Side-chain changes in a minibinder against a Mor family protein

The target is a Providencia protein of the Mor transcription activator family.

Target sequence: MEQAQNTANRNAIDKLPPIVHELIDVIGMRETESLIEVCGGLSVKIPMESYHNNPRLSAIEGCIGYEAMEKLMFYFGGDIIYIPRNSMALKSLRNERFLSDFMALINEGLSMRMAYIKLCPVYGHSDRWAQNLIEKNRHRLNLPTKAAKQSKVKQVALA

Starting binder sequence: SREERRRELQEDIRSAGEKVRDLFRLIRGEKAESGDGPLSRAYEANLEAVEARLRELLRQLAAV

This is the structural model for those sequences.
């Protein structure tokens, strides 16, 4: 197993504030992406109860939806959270989570196309984005290929 | 006092939120390592209990 690769991935993820992982767990990947897109770089005090006449909180609710805002208030009420901007480390986390979910589906028997169809809506990205990500990382993924499956048949036929 | 009670509730709510977020992390790690099983279900049951406590604390805060 590539121990240096695992260490490098862990180091990149460890550079992110824990809030990123907590946001994804609480409101979801797509909602976290929307929040980052709209409010990246801001610190936000999350209310414990209702709020009035707060344009920032209203904008957050508008971009992530009422249900996700309710979850933020429930799980983060009373805390100040820093919403990171898109960064290499943040993109690395998103990419690693996508790759992990993708490989889990492949290992369950889904085709690559079906895996894109299932995951891209969850991540809020196109299948082209997903295809590019997989190709960039193909060298470290244990993907079955049609060519690899066929090579043993050709070897036997040589004699 | 009312204000002291509110402060106590707010501290308890914040602390419970941290516990819930820790449980999300534990569940994700356990499922990645061992899949669904008794330990991940125990964490999920604990999560549900802390969420119930958090709802009760929020009800009490609203009543202060």
């Amino acid at each position: 197993m590539e121990q240096a690769q695992n260490t490098a991935n862990r180091n990149a993820i460890d550079k992110l504030p824990p809030i990123v992982h907590e946001l994804i767990d609480v409101i979801g990947m797509r909602e976290t992406e929307s929040l980052i897109e709209v409010c990246g770089g801001l610190s936000v005090k999350i209310p414990m109860e209702s709020y009035h006449n707060n344009p920032r909180l209203s904008a957050i609710e508008g971009c992530i939806g009422y249900e996700a805002m309710e979850k933020l208030m429930f799980y983060f009420g009373g805390d100040i959270i820093y919403i990171p901007r898109n960064s290499m480390a943040l993109k690395s986390l998103r990419n690693e989570r996508f790759l992990s979910d993708f490989m889990a589906l492949i290992n369950e028997g889904l085709s690559m196309r079906m895996a894109y169809i299932k995951l891209c809506p969850v991540y809020g990205h196109s299948d082209r984005w997903a295809q590019n990500l997989i190709e960039k990382n193909r060298h470290r993924l244990n993907l079955p290929t049609k060519a690899a499956k066929q090579s043993k048949v050709k070897q036997v036929a040589l004699a | 006092s009312r204000e002291e009670r509110r402060r106590e509730l707010q501290e308890d709510i914040r602390s419970a939120g941290e516990k819930v977020r820790d449980l999300f992390r534990l569940i994700r790690g356990e499922k990645a390592e061992s899949g669904d099983g008794p330990l991940s279900r125990a964490y999920e049951a604990n999560l549900e209990a802390v969420e119930a406590r958090l709802r009760e604390l929020l009800r009490q805060l609203a009543a202060v």

All structures and binding changes described here are computational predictions, not experimental observations.

1. The first step, R14Y in helix 1 of the binder, is expected to give a weaker binder than the starting design. The original arginine lies against target D79, whereas the tyrosine variant cannot be placed reliably on the target, so its contacts are unknown. A rigid aromatic ring probably suits this acidic spot less well than a flexible, positive side chain. The starting design remains the running best.

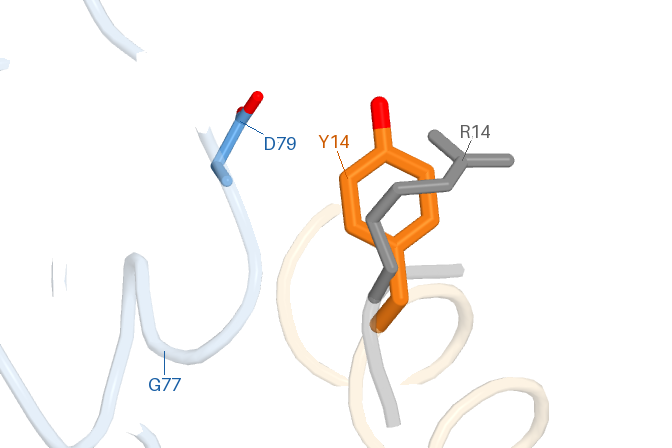
R14Y near target G77 and D79, with the old side chain in gray, the new one in orange and target residues in blue. Throughout, dashed lines are the polar contacts of just the one model drawn; the text follows the consensus of the predictions, so the two can differ.

2. With L39T in helix 2, the modelled interaction gets stronger. The mutation exchanges a hydrophobic side chain for a smaller, polar one, but neither keeps a steady contact with the target, so the contacts do not explain the gain. L39T is carried forward in the running best.

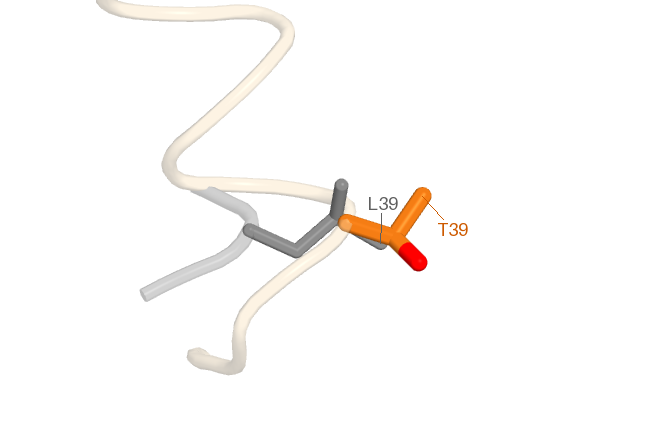
L39T, with no target residue near enough to be drawn.

3. L61Y, near the end of helix 2, makes the modelled interaction much weaker. Leucine rests against target E49, and tyrosine touches both E49 and its neighbour M48. Touching more of the target is therefore no guarantee of a better fit. The bulky ring and its hydroxyl may be hard to accommodate beside this target loop, and the running best keeps leucine.

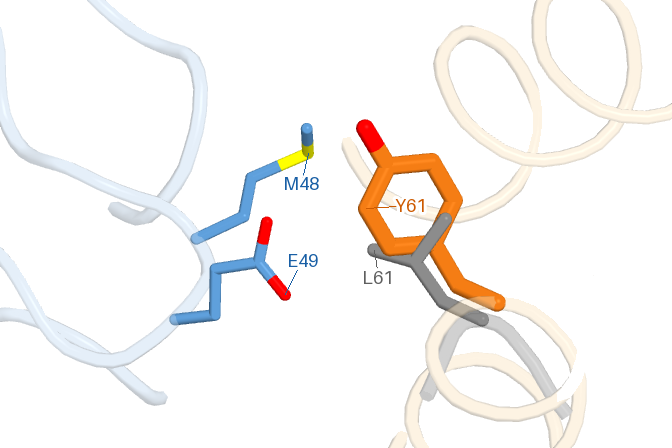
L61Y beside target M48 and E49.

4. The variant with R14Q is expected to be a weaker binder, and the mutation is dropped. In the running best, R14 lies against target G78 and D79 and forms a salt bridge with D79. Glutamine contacts target M48 and G78, and hydrogen bonds to D79 and the G78 backbone. In this design, where binder E18 also brings a negative charge near target D79, neutral hydrogen bonds apparently do not make up for the lost positive charge.

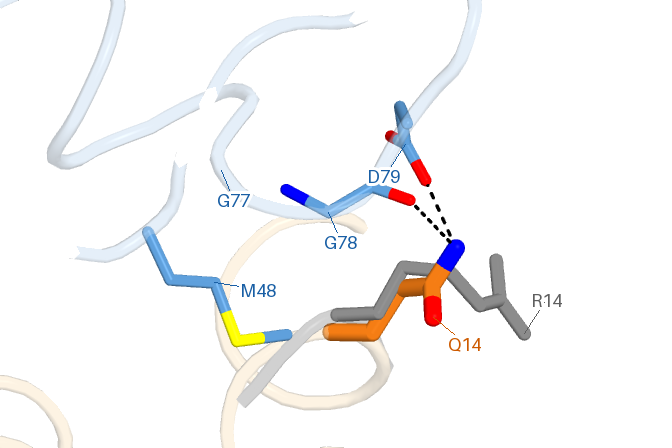
R14Q with target M48, G77, G78 and D79.

5. The modelled interaction gets weaker with Q10R in helix 1. Glutamine sits against target M48; arginine keeps that contact and adds a salt bridge to target E49. The contacts alone do not explain the loss, though a new ion pair need not repay the cost of ordering a long side chain and removing its water. The binder keeps Q10.

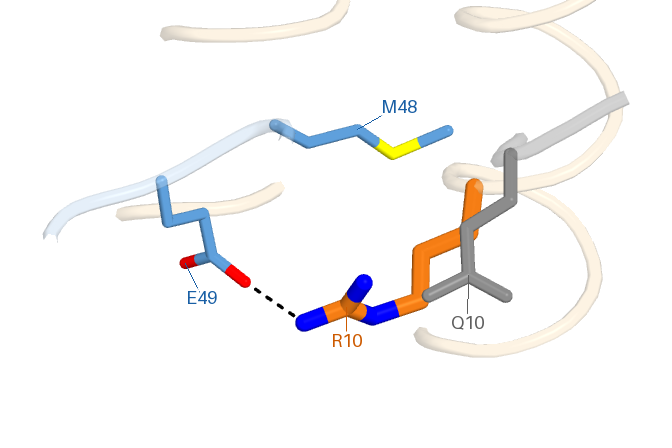
Q10R next to target M48 and E49.

6. E51S, in helix 2, is expected to give a much weaker binder. The glutamate both leans on target Y75 and hydrogen bonds to it, while the serine variant has no dependable predicted binding arrangement. Serine can also form hydrogen bonds, but it is probably too short to reach the target's aromatic surface from here. E51 stays in the running best.

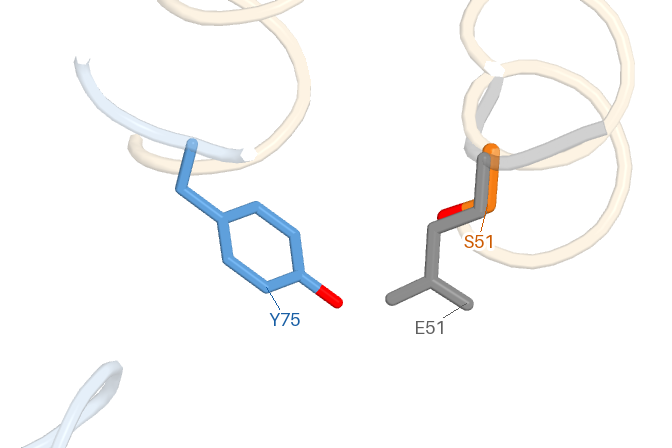
E51S near target Y75, with the variant superimposed on the earlier design's pose.

7. One turn along helix 2, R55V weakens the modelled interaction and is not kept. Both arginine and valine contact target F74, so no change of partner accounts for the result. The long aliphatic part of arginine may cover the ring better, and valine, which branches close to the backbone, is also generally less favorable in a helix.

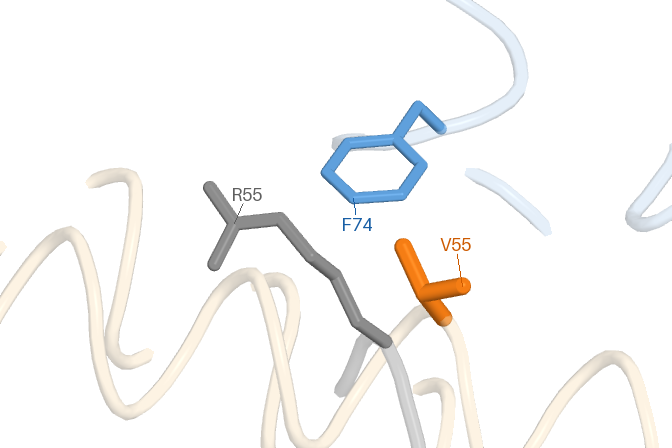
R55V against target F74.

8. When F24P is introduced in helix 1, the modelled interaction gets much weaker. Phenylalanine spans target D25, V26 and Y75, linking two helical parts of the site; with proline, the binder's position becomes uncertain. Two penalties are likely, and this step cannot separate them: the broad hydrophobic ring is gone, and proline lacks the backbone NH that a helix needs for hydrogen bonding. The binder retains F24.

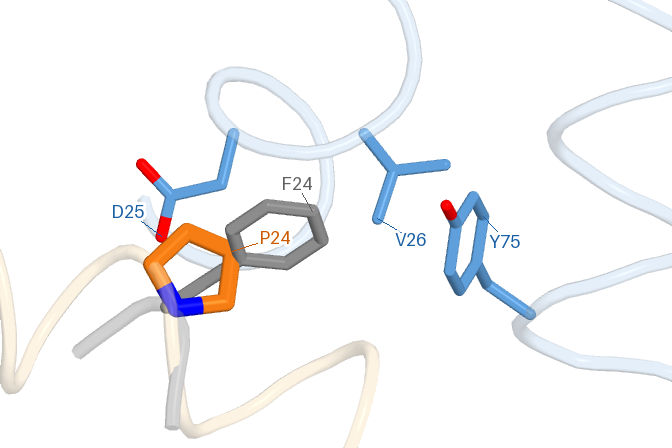
F24P with target D25, V26 and Y75, the variant overlaid on the earlier design's pose.

9. Reversing a charge in helix 1 with E18R is expected to give a stronger binder. Glutamate places its negative charge close to that of target D79. Arginine only grazes D79, and binder R14 stops resting against that residue. With so little new contact, the gain plausibly comes from relieving the repulsion. The running best is now L39T/E18R.

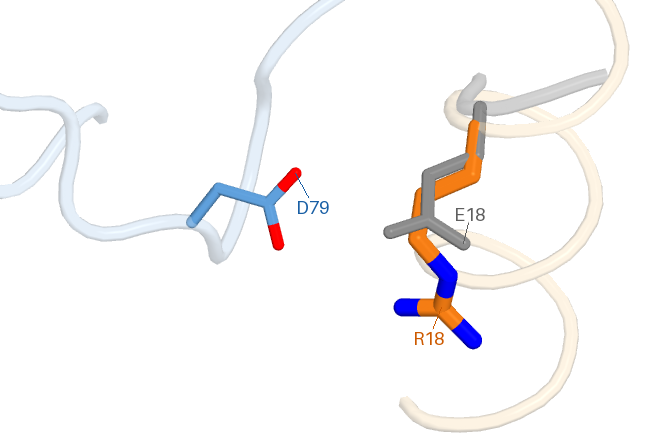
E18R beside target D79.

10. E51Y leaves the modelled interaction about as strong as before. Tyrosine gives up the glutamate's hydrogen bond and packing with target Y75, and lies against target K71 and F74 instead. Other contacts shift too: binder Q10 trades target M48 for a hydrogen bond to E49, binder R21 loses its salt bridge to target E22 but gains packing against Y75, binder R55 reaches target E70, and binder R14 leaves target G78. Set beside serine, this suggests that position 51 needs enough length to reach the target, and that more than one chemistry can serve. The running best keeps E51.

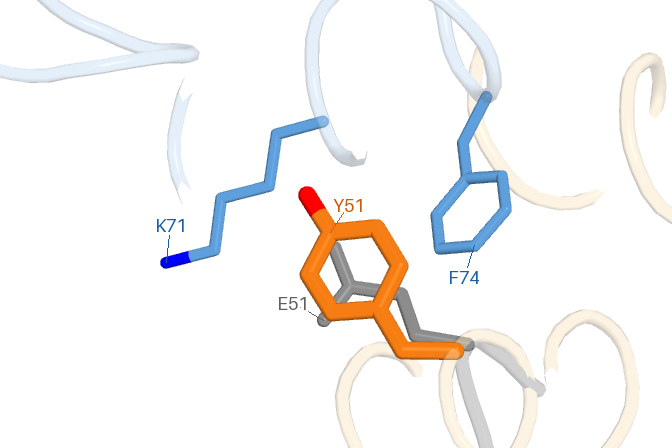
E51Y with target K71 and F74, the old binder superimposed on the new pose.

11. A much weaker binder is expected from R28H in helix 1. Arginine touches target H21 and forms a salt bridge with target D25, whereas no trustworthy placement emerges for the histidine variant. Histidine is shorter and mostly uncharged at neutral pH, so it probably cannot replace that ion pair. The mutation is discarded.

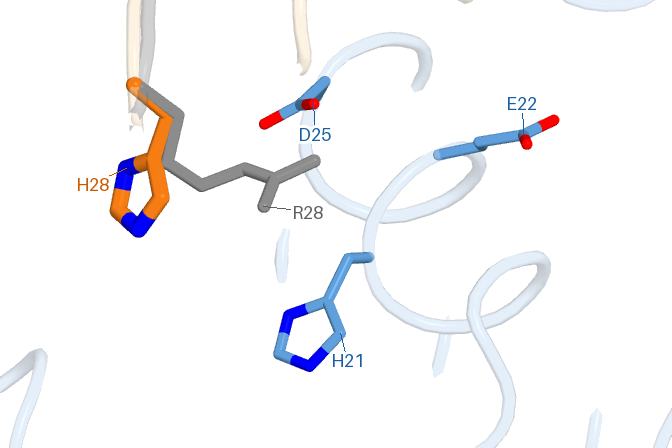
R28H near target H21, E22 and D25, with the variant placed on the earlier design's pose.

12. The modelled interaction gets stronger with V20A in helix 1. Alanine contacts target Y75 just as valine does. Elsewhere, binder E51 gains a contact with target F74, and binder R28 comes near the like charge of target R97. The smaller side chain may let the binder settle more closely on the aromatic rings, and alanine also favors helix formation. The running best becomes L39T/E18R/V20A.

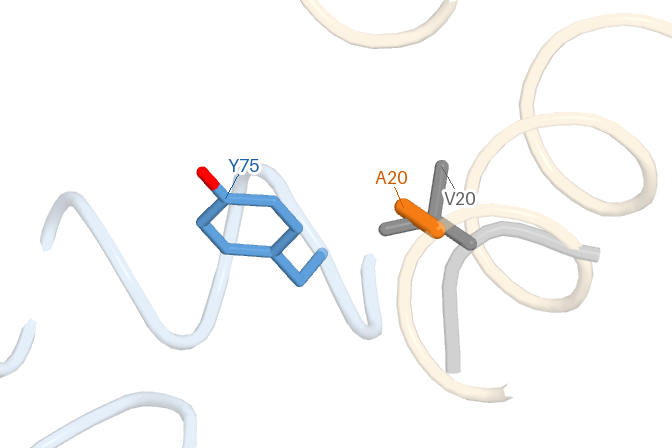
V20A against target Y75.

13. L61V makes little difference to predicted binding and is not carried forward. Leucine now rests on target M48 and E49, while valine only brushes E49, and binder R28 loses its contact with target H21. Together with step 3, this suggests that position 61 tolerates a smaller aliphatic side chain far more readily than a large ring.

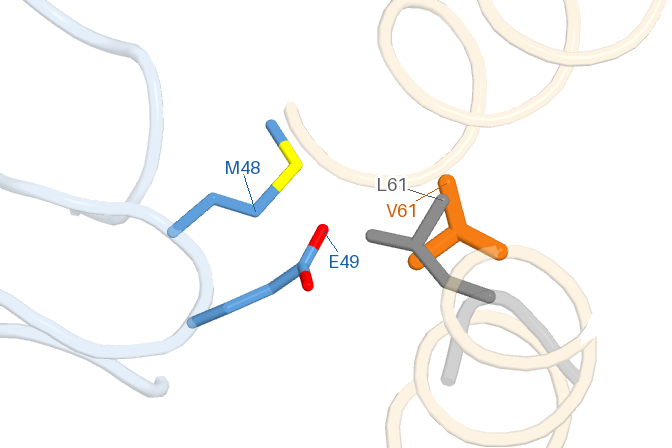
L61V beside target M48 and E49.

14. With Q10M, the design is expected to bind about as well as the running best, which keeps glutamine. Both side chains lie against target M48. They are similar in length, so a neutral side chain of this size seems adequate whether or not it is polar, in contrast to the longer, charged arginine of step 5.

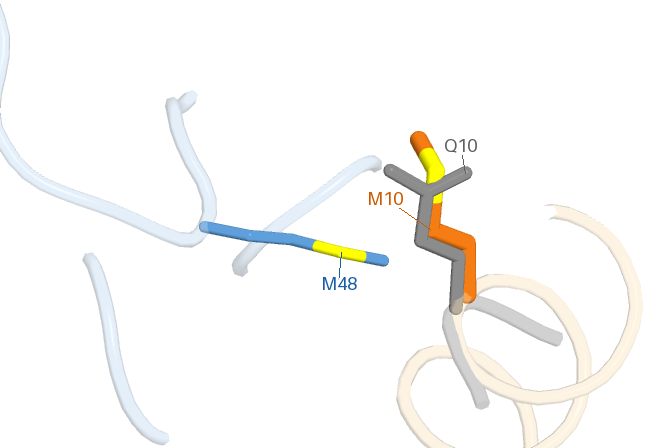
Q10M next to target M48.

15. The modelled interaction is essentially unchanged by R18M. In the running best, R18 now forms a salt bridge with target D79, while methionine makes only glancing contact with target Y75 and D79. That the bridge can go at no clear cost supports the reading of step 9: what seems to matter is the absence of a negative charge. R18 stays.

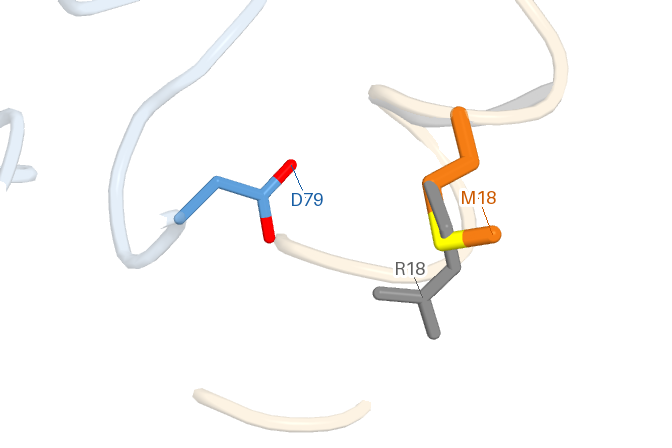
R18M near target D79.

16. R6E, near the start of helix 1, has no clear effect on predicted binding. The arginine's salt bridge to target E49 disappears, glutamate finds no lasting partner, and binder R28 no longer touches target H21. This ion pair probably contributes little, as is common for charges exposed to water at the rim of an interface. The running best is unchanged.

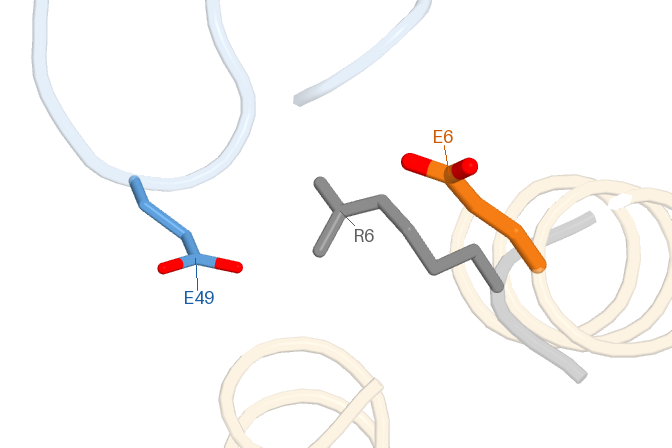
R6E with target E49.

17. R14Q, made this time on L39T/E18R/V20A, leaves the modelled interaction about the same and is not adopted. Here arginine only rests against target G78. Glutamine again contacts target M48 and G78 and hydrogen bonds to D79 and the G78 backbone, while binder R28 is no longer close to target R97. Unlike in step 4, R14 has no salt bridge to lose, and binder R18 now pairs with target D79. This probably explains why the same mutation costs something in one design and not in another.

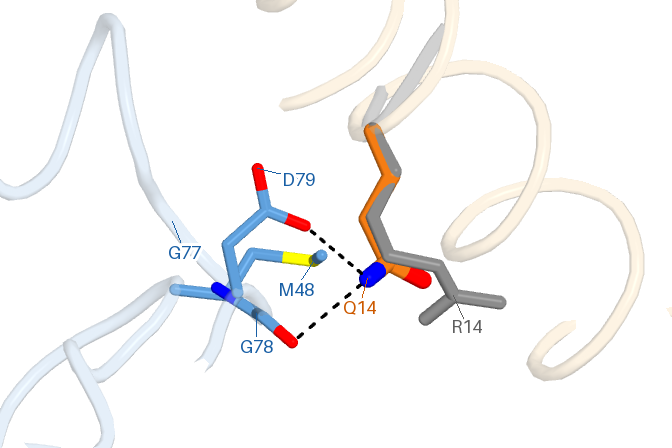
R14Q among target M48, G77, G78 and D79.

The best design of the series carries E18R/V20A/L39T and is expected to be a much stronger binder than the starting design.

Final binder sequence: SREERRRELQEDIRSAGRKARDLFRLIRGEKAESGDGPTSRAYEANLEAVEARLRELLRQLAAV

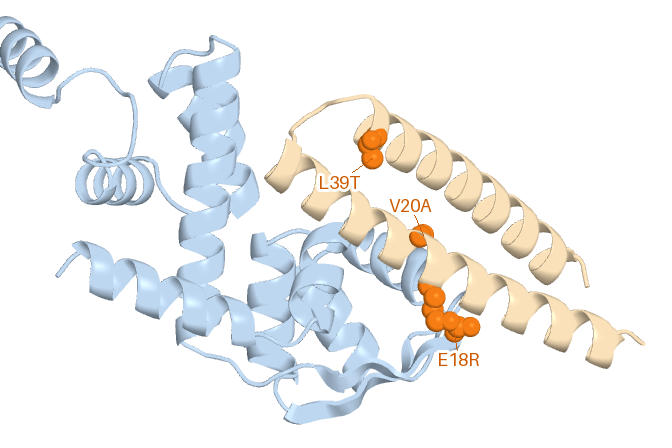
The whole final complex, with the target in pale blue, the binder in pale orange and the side chains of E18R/V20A/L39T as orange spheres.

The predictions favor a binder that covers the target's aromatic pair, F74 and Y75, and meets the nearby acids with positive charge. Around target Y75, they favor a large ring at binder position 24, a small alanine at 20, and a side chain with reach at 51, either glutamate or a tyrosine that shifts toward target K71 and F74. Binder L54, R55 and L58 cover target F74, although the two leucines are not varied here. Binder R28 pairs with target D25, and binder R21, also untested, pairs with target E22 and D79.

Beside target D79, the predictions favor a positive or neutral residue at binder position 18; with arginine there, position 14 accepts arginine or glutamine. The target's M48 and E49 loop, also touched by binder I13, is suited by glutamine or methionine at binder position 10 and leucine or valine at 61, while the charge at 6 matters little. Threonine is favored at binder position 39 for reasons the contacts do not show. The binder choices that the predictions disfavor most are proline at 24, histidine at 28, serine at 51 and tyrosine at 61, followed by glutamate at 18, tyrosine at 14, arginine at 10 and valine at 20 or 55.